The starting design was a nanobody of 119 residues, modelled against a DUF1797 domain-containing protein from Domibacillus. It lay along a target helix, with CDR3 reaching across to the neighbouring strands. All changes in binding described here came from a computer model's assessment of predicted structures, and nothing was measured.

Target sequence: MSFDHIKEMLETLCYYKDVDIIHTFNKDEEPLLKVSCVKNTKTLQLAFIQNQTIEYYEDVEEAAFIIGEIIDQ

Starting nanobody: QVQLQESGGGLVQSGGSLRLSCAASRNISSIMIIGWYRQAPGNQRELVASISSKGRTRYVDSVKGRFTISRDIAENTVYLQMNSLNPEDTAVYYCKGLELEGGPLFSYWGKGTQVTVSS

Residues are numbered sequentially along each chain, without an antibody numbering scheme. The binder's CDR1 residues M32 and I33 together covered the target's F65, I66, E69, I70 and Q73, while framework residues Y37 and L47 met the target's E62. CDR2 lay over the target's F65 and formed salt bridges to the acidic E61, E69 and D72. From CDR3, L98, L100 and L105 reached a hydrophobic patch made of the target's F48, I66 and I70. Each trial made one or more swaps in the binder and was compared with the best design so far, called the reference.

Trial 1, S50→V, left predicted binding about the same. Valine rested against the target's F65 as serine had, and the binder's S52 now touched that ring too, while the binder's D61 came near the like-charged E61 of the target. A more hydrophobic residue at this CDR2 position brought no net advantage, and the starting design remained the reference.

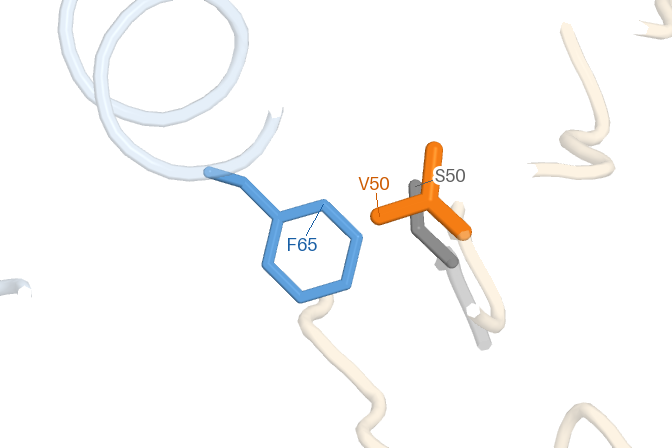
S50→V beside the target's F65, with the old side chain in gray, the new one in orange and target residues in blue. These views use one predicted model apiece and draw its polar contacts as dashes; a bond that most other predictions lack is treated as absent in the text.

Trial 2, S52→R + G103→Y, made predicted binding far weaker. In the reference, S52 of CDR2 hydrogen-bonded to the target's E69, and G103 of CDR3 only grazed the target's F48 and Q50. The variant could not be placed with confidence, so its contacts were uncertain. Both swaps added considerable bulk and may have crowded the interface, but neither could be blamed individually.

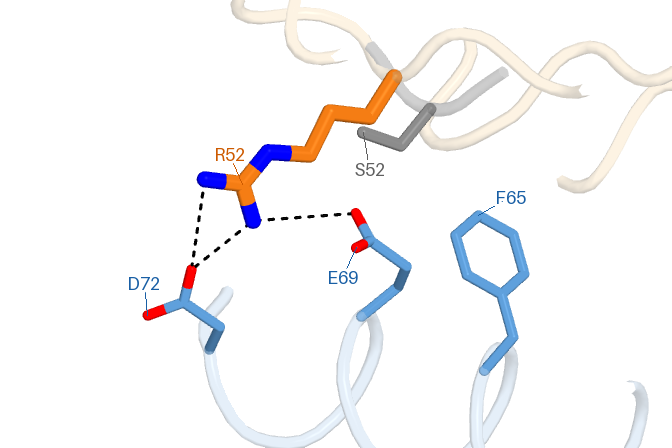
S52→R with the target's F65, E69 and D72.

With S30→A in trial 3, predicted binding was essentially unchanged. Neither residue at this CDR1 position kept any steady contact with the target, so the lost hydroxyl had apparently mattered little.

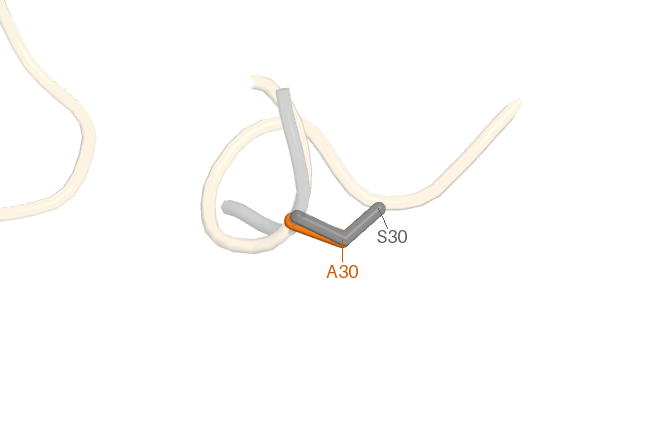
S30→A, with no target residue near enough to be drawn.

Trial 4, I31→L + I34→V, gave much the same predicted binding as the reference. These conservative CDR1 swaps lay away from the target both before and after. Elsewhere, the binder's L100 gained contact with the target's Q73, and its L105 lost contact with the target's E55.

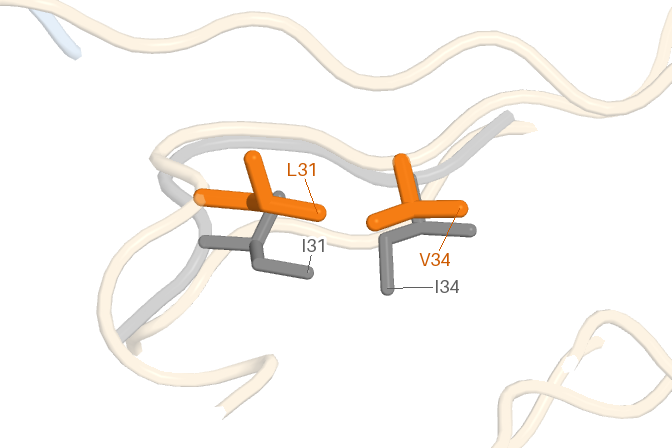
I31→L + I34→V, with no target residue close enough to show.

In trial 5, G103→N made no appreciable difference to predicted binding. Asparagine brushed the target's L32, N51 and T53 as well as the F48 and Q50 within reach of glycine, and the binder's P104 settled against T53. The CDR3 loop thus had room for a modest side chain here, though it found no firm partner.

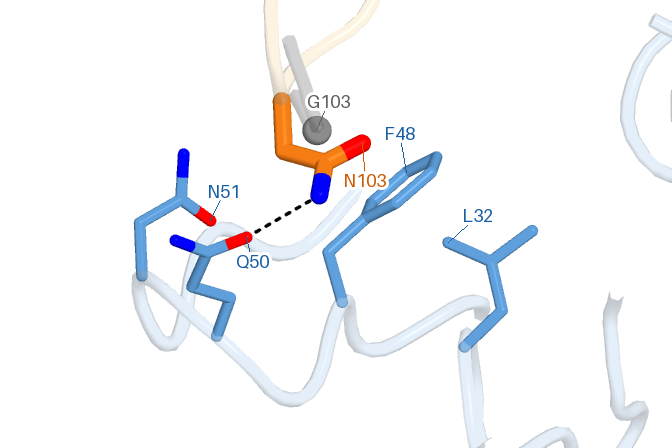
G103→N among the target's L32, F48, Q50 and N51.

Trial 6, L98→K, weakened predicted binding. Lysine kept the leucine's contact with the target's I66 and added a salt bridge to the target's E55 and a hydrogen bond to its Y57. A charged group must shed water to enter a hydrophobic patch, and that cost plausibly exceeded what the new bonds returned.

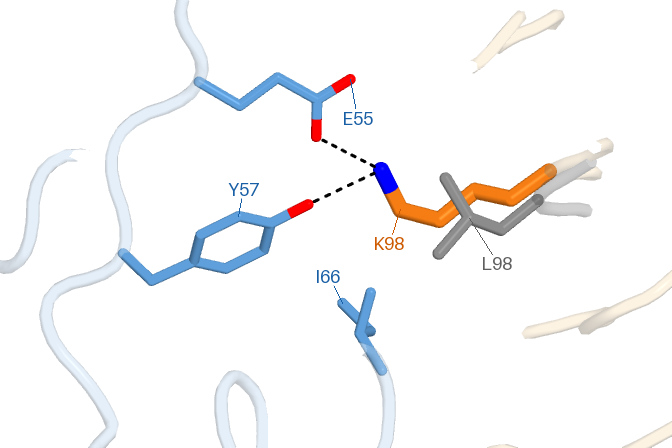
L98→K with the target's E55, Y57 and I66.

After L105→S in trial 7, predicted binding held level. Leucine had lain against the target's F48, E55 and I70, whereas serine only skimmed its N51 and T53, and the binder's P104 left N51. However, the binder's F106 moved onto F48 and E55, and its S107 hydrogen-bonded to E55. The loop seems to have compensated by bringing in another hydrophobic residue.

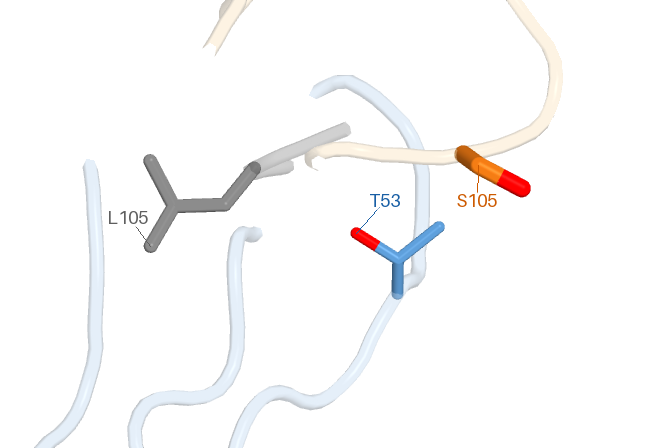
L105→S near the target's T53, with the old binder laid onto the new pose.

Predicted binding was weaker in trial 8, with M32→F + R58→Y. Phenylalanine met the same target residues as methionine: E69, I70 and Q73. Tyrosine preserved the arginine's contacts with the target's F3 and F65 but traded the salt bridge to E61 for a hydrogen bond, and the binder's D61 drew close to that glutamate. Either rigid ring might have fitted less comfortably than the flexible chain it replaced, but the trial could not separate them.

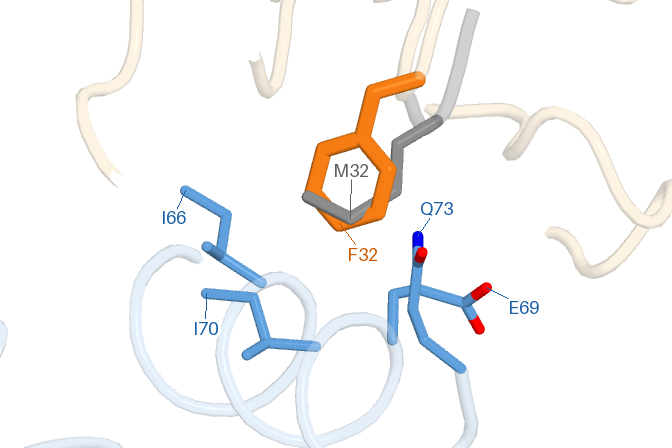
M32→F with the target's I66, E69, I70 and Q73.

Trial 9, L105→F, resulted in weaker predicted binding. Phenylalanine retained the contacts with the target's F48, E55 and I70, and its backbone hydrogen-bonded to the target's N51, but the binder's L100 lost its hold on I70. Since serine had been tolerated here, the difficulty was probably excess bulk that disturbed a neighbour.

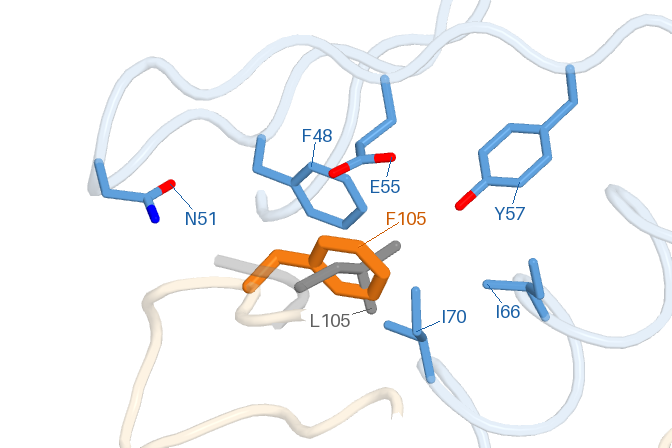
L105→F with the target's F48, N51, E55, Y57, I66 and I70.

Trial 10 introduced L100→D, and predicted binding became much weaker. Leucine had sat against the target's F48 and I70, while aspartate scarcely reached I70, and the binder's M32 also lost the target's Q73. The swap removed hydrophobic contact and brought a negative charge to an already acidic face, and both effects probably counted against it.

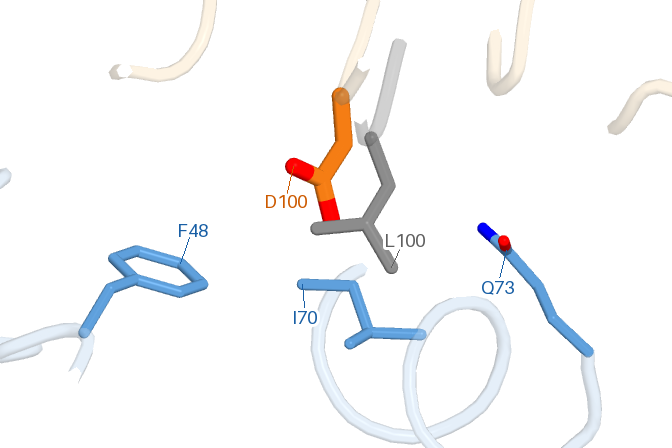
L100→D with the target's F48, I70 and Q73.

With M32→H + I33→W in trial 11, predicted binding was far weaker. The original CDR1 pair had covered the target helix from F65 to Q73, and the variant yielded no reliable placement. Tryptophan may have been too large for the space over the target's F65, I66 and E69, or histidine too polar beside its I70, but these remained conjectures.

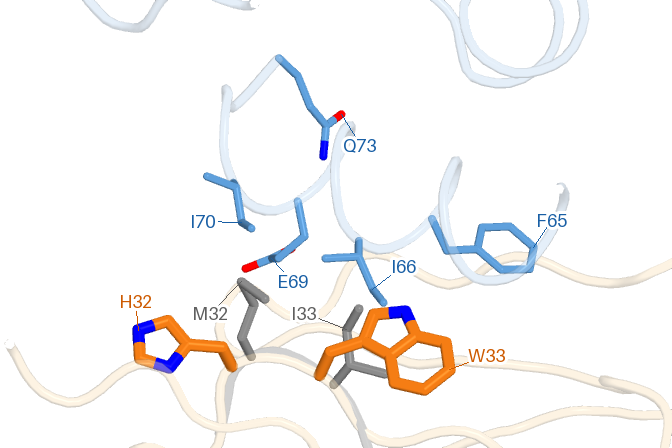
M32→H + I33→W with the target's F65, I66, E69, I70 and Q73.

Trial 12, S50→N + S53→N, strengthened predicted binding. N50 stayed against the target's F65, which the binder's S52 now also touched, and N53 lightly met the target's E69 and Q73, where serine had made no steady contact. CDR2 may have fitted the helix more closely, although S52 had gained the same contact in trial 1 without benefit, so the contacts did not fully explain the result. Both swaps were carried into the new reference.

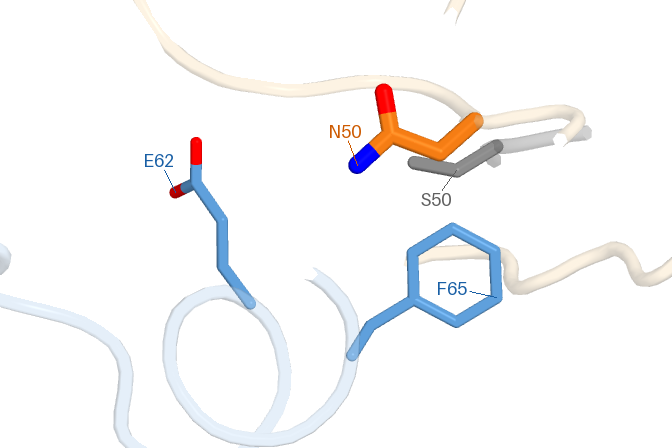
S50→N with the target's E62 and F65.

In trial 13, L100→I produced no real change in predicted binding. In the current reference, leucine touched the target's I70 and Q73, and isoleucine kept only I70. Taken with the aspartate result, this suggested that hydrophobic character mattered more here than exact shape. Leucine was retained.

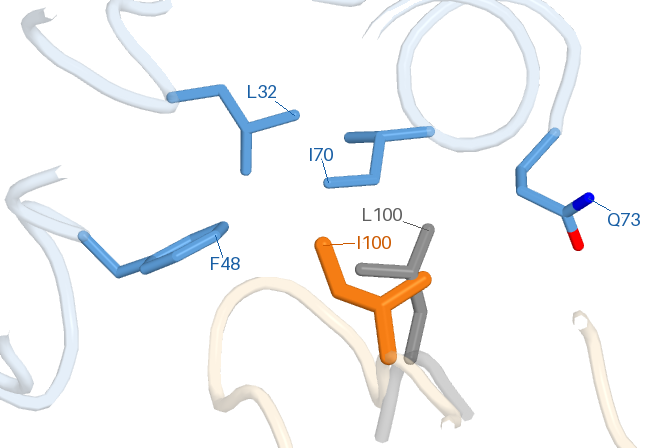
L100→I with the target's L32, F48, I70 and Q73.

Trial 14, R56→Q + L100→I, left predicted binding far weaker. Glutamine still touched the target's F65 but lacked the arginine's salt bridges to E69 and D72, while I100 again kept only the target's I70. The binder's S52 and K54 lost contact with F65 and D72 respectively, though its Y37 gained contact with the target's E62. Because L100→I alone had been neutral, removal of the positive charge was the likely cause.

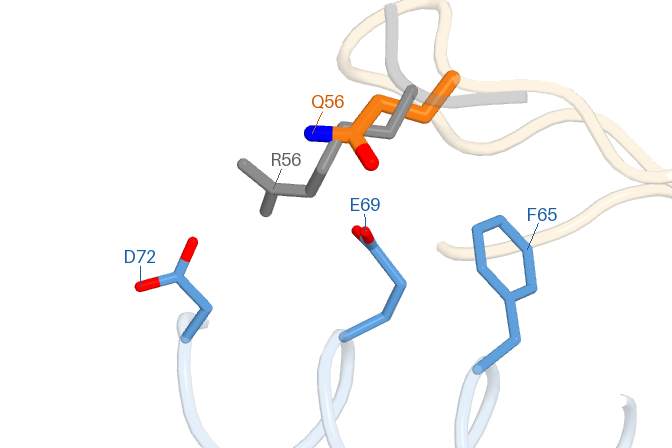
R56→Q with the target's F65, E69 and D72.

On its own, R56→T in trial 15 gave weaker predicted binding. Threonine likewise kept the target's F65 and forfeited both salt bridges. The binder's S52 again left F65, and its K54 lost contact with the target's D72, including a hydrogen bond to the backbone. Arginine therefore appeared both to pair with the acidic residues and to steady the surrounding loop.

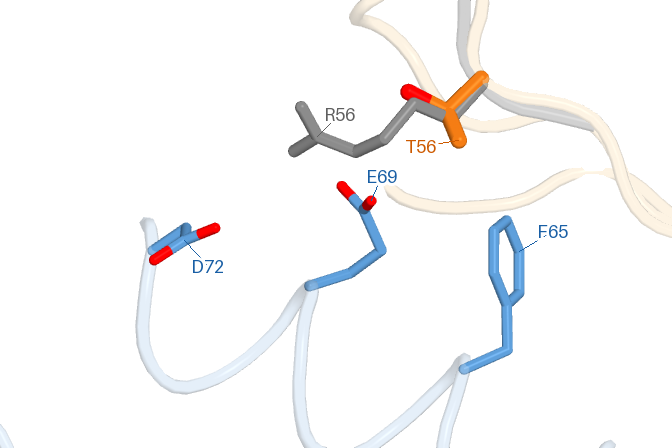
R56→T with the target's F65, E69 and D72.

Trial 16 combined N53→S + R58→Y, and predicted binding weakened. Serine gave up the faint contacts with the target's E69 and Q73, and the binder's K54 no longer rested against the target's D72. Tyrosine again lay by the target's F3 and F65, hydrogen-bonding to E61 in place of the salt bridge. Its presence in two weaker variants cast suspicion on it, though it had not been tested alone.

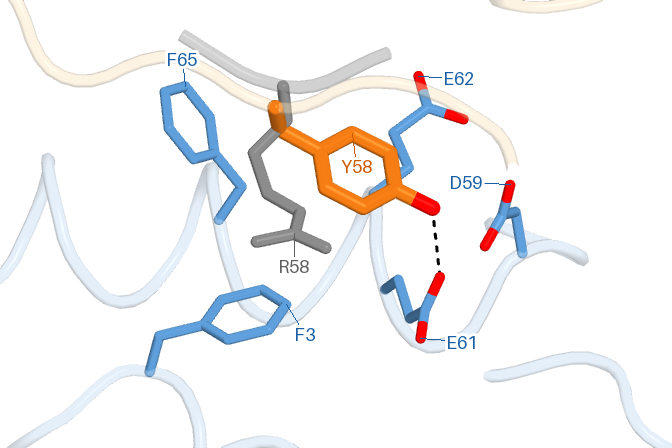
R58→Y with the target's F3, D59, E61, E62 and F65.

Trial 17, R58→L, made predicted binding stronger. Leucine nestled against the target's F3, E61 and F65, and the binder's Y37 gained contact with the target's E62. The salt bridge to E61 was gone and the binder's D61 sat near that like charge, so the bridge was apparently dispensable. A compact aliphatic side chain seemed to suit the two target rings better than arginine, and perhaps better than the larger tyrosine. This design became the reference.

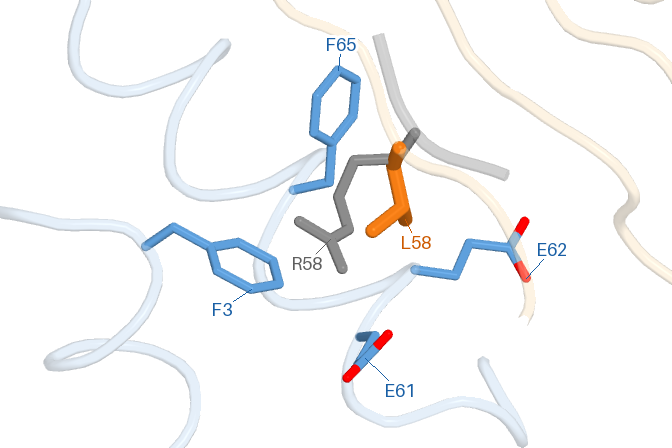
R58→L with the target's F3, E61, E62 and F65.

Predicted binding was stronger with P104→G in trial 18. Proline had rested on the target's N51, whereas glycine made only glancing contact with its F48, N51 and T53. These contacts did not account for the gain, though a freer backbone may have let CDR3 settle more comfortably. The swap was carried forward.

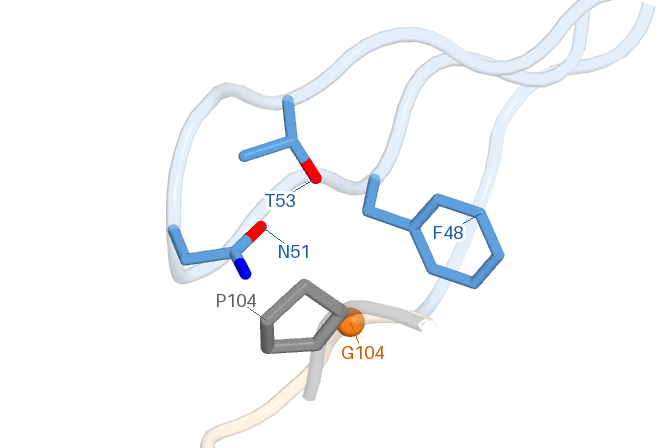
P104→G with the target's F48, N51 and T53.

In trial 19, N53→S left predicted binding about where it was. Asparagine had brushed the target's E69 and Q73, serine brushed only Q73, and the binder's L105 gained contact with the target's I66. The neutral result hinted that N50 had mattered more in trial 12 and tyrosine more in trial 16, although the background now differed. The reference kept N53.

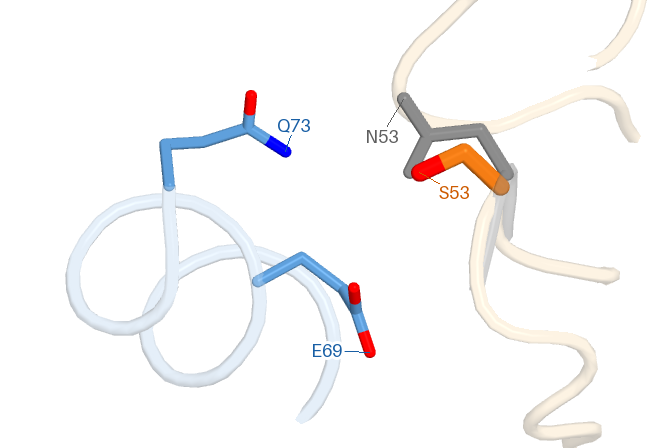
N53→S with the target's E69 and Q73.

The best design overall was that of trial 18, carrying S50→N + S53→N + R58→L + P104→G. Its predicted binding was far stronger than that of the starting design, and its interface was modelled with confidence.

Final nanobody: QVQLQESGGGLVQSGGSLRLSCAASRNISSIMIIGWYRQAPGNQRELVANISNKGRTLYVDSVKGRFTISRDIAENTVYLQMNSLNPEDTAVYYCKGLELEGGGLFSYWGKGTQVTVSS

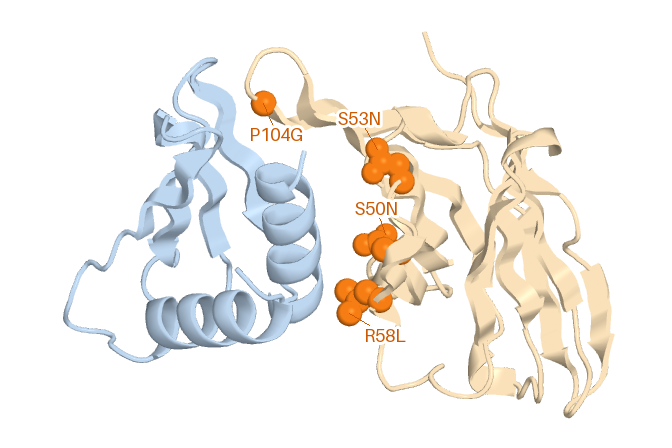
The whole final complex, with the target in pale blue, the binder in pale orange and the side chains that differ from the start as orange spheres.

Against this target, the predictions favored a binder that covered the hydrophobic residues of the helix and paired a positive charge with the acids beside them. R56 supplied that charge to the target's E69 and D72, supported by the hydrogen bond from S52 to E69. Around the target's F3 and F65, the preferred combination was leucine at binder position 58 with asparagine at 50. M32 and I33 lay along the helix, and Y37 and L47 met the target's E62, though none of these was varied alone. In CDR3, the predictions favored leucine at 98, leucine or isoleucine at 100 and flexible glycine at 104, while 105 accepted leucine or serine. They disfavored neutral replacements for R56, lysine at 98 and aspartate at 100 beside the target's I66 and I70, and phenylalanine at 105. Paired swaps that put aromatic rings at 32, 33 or 58, or bulky residues at 52 and 103, also gave weaker predicted binding.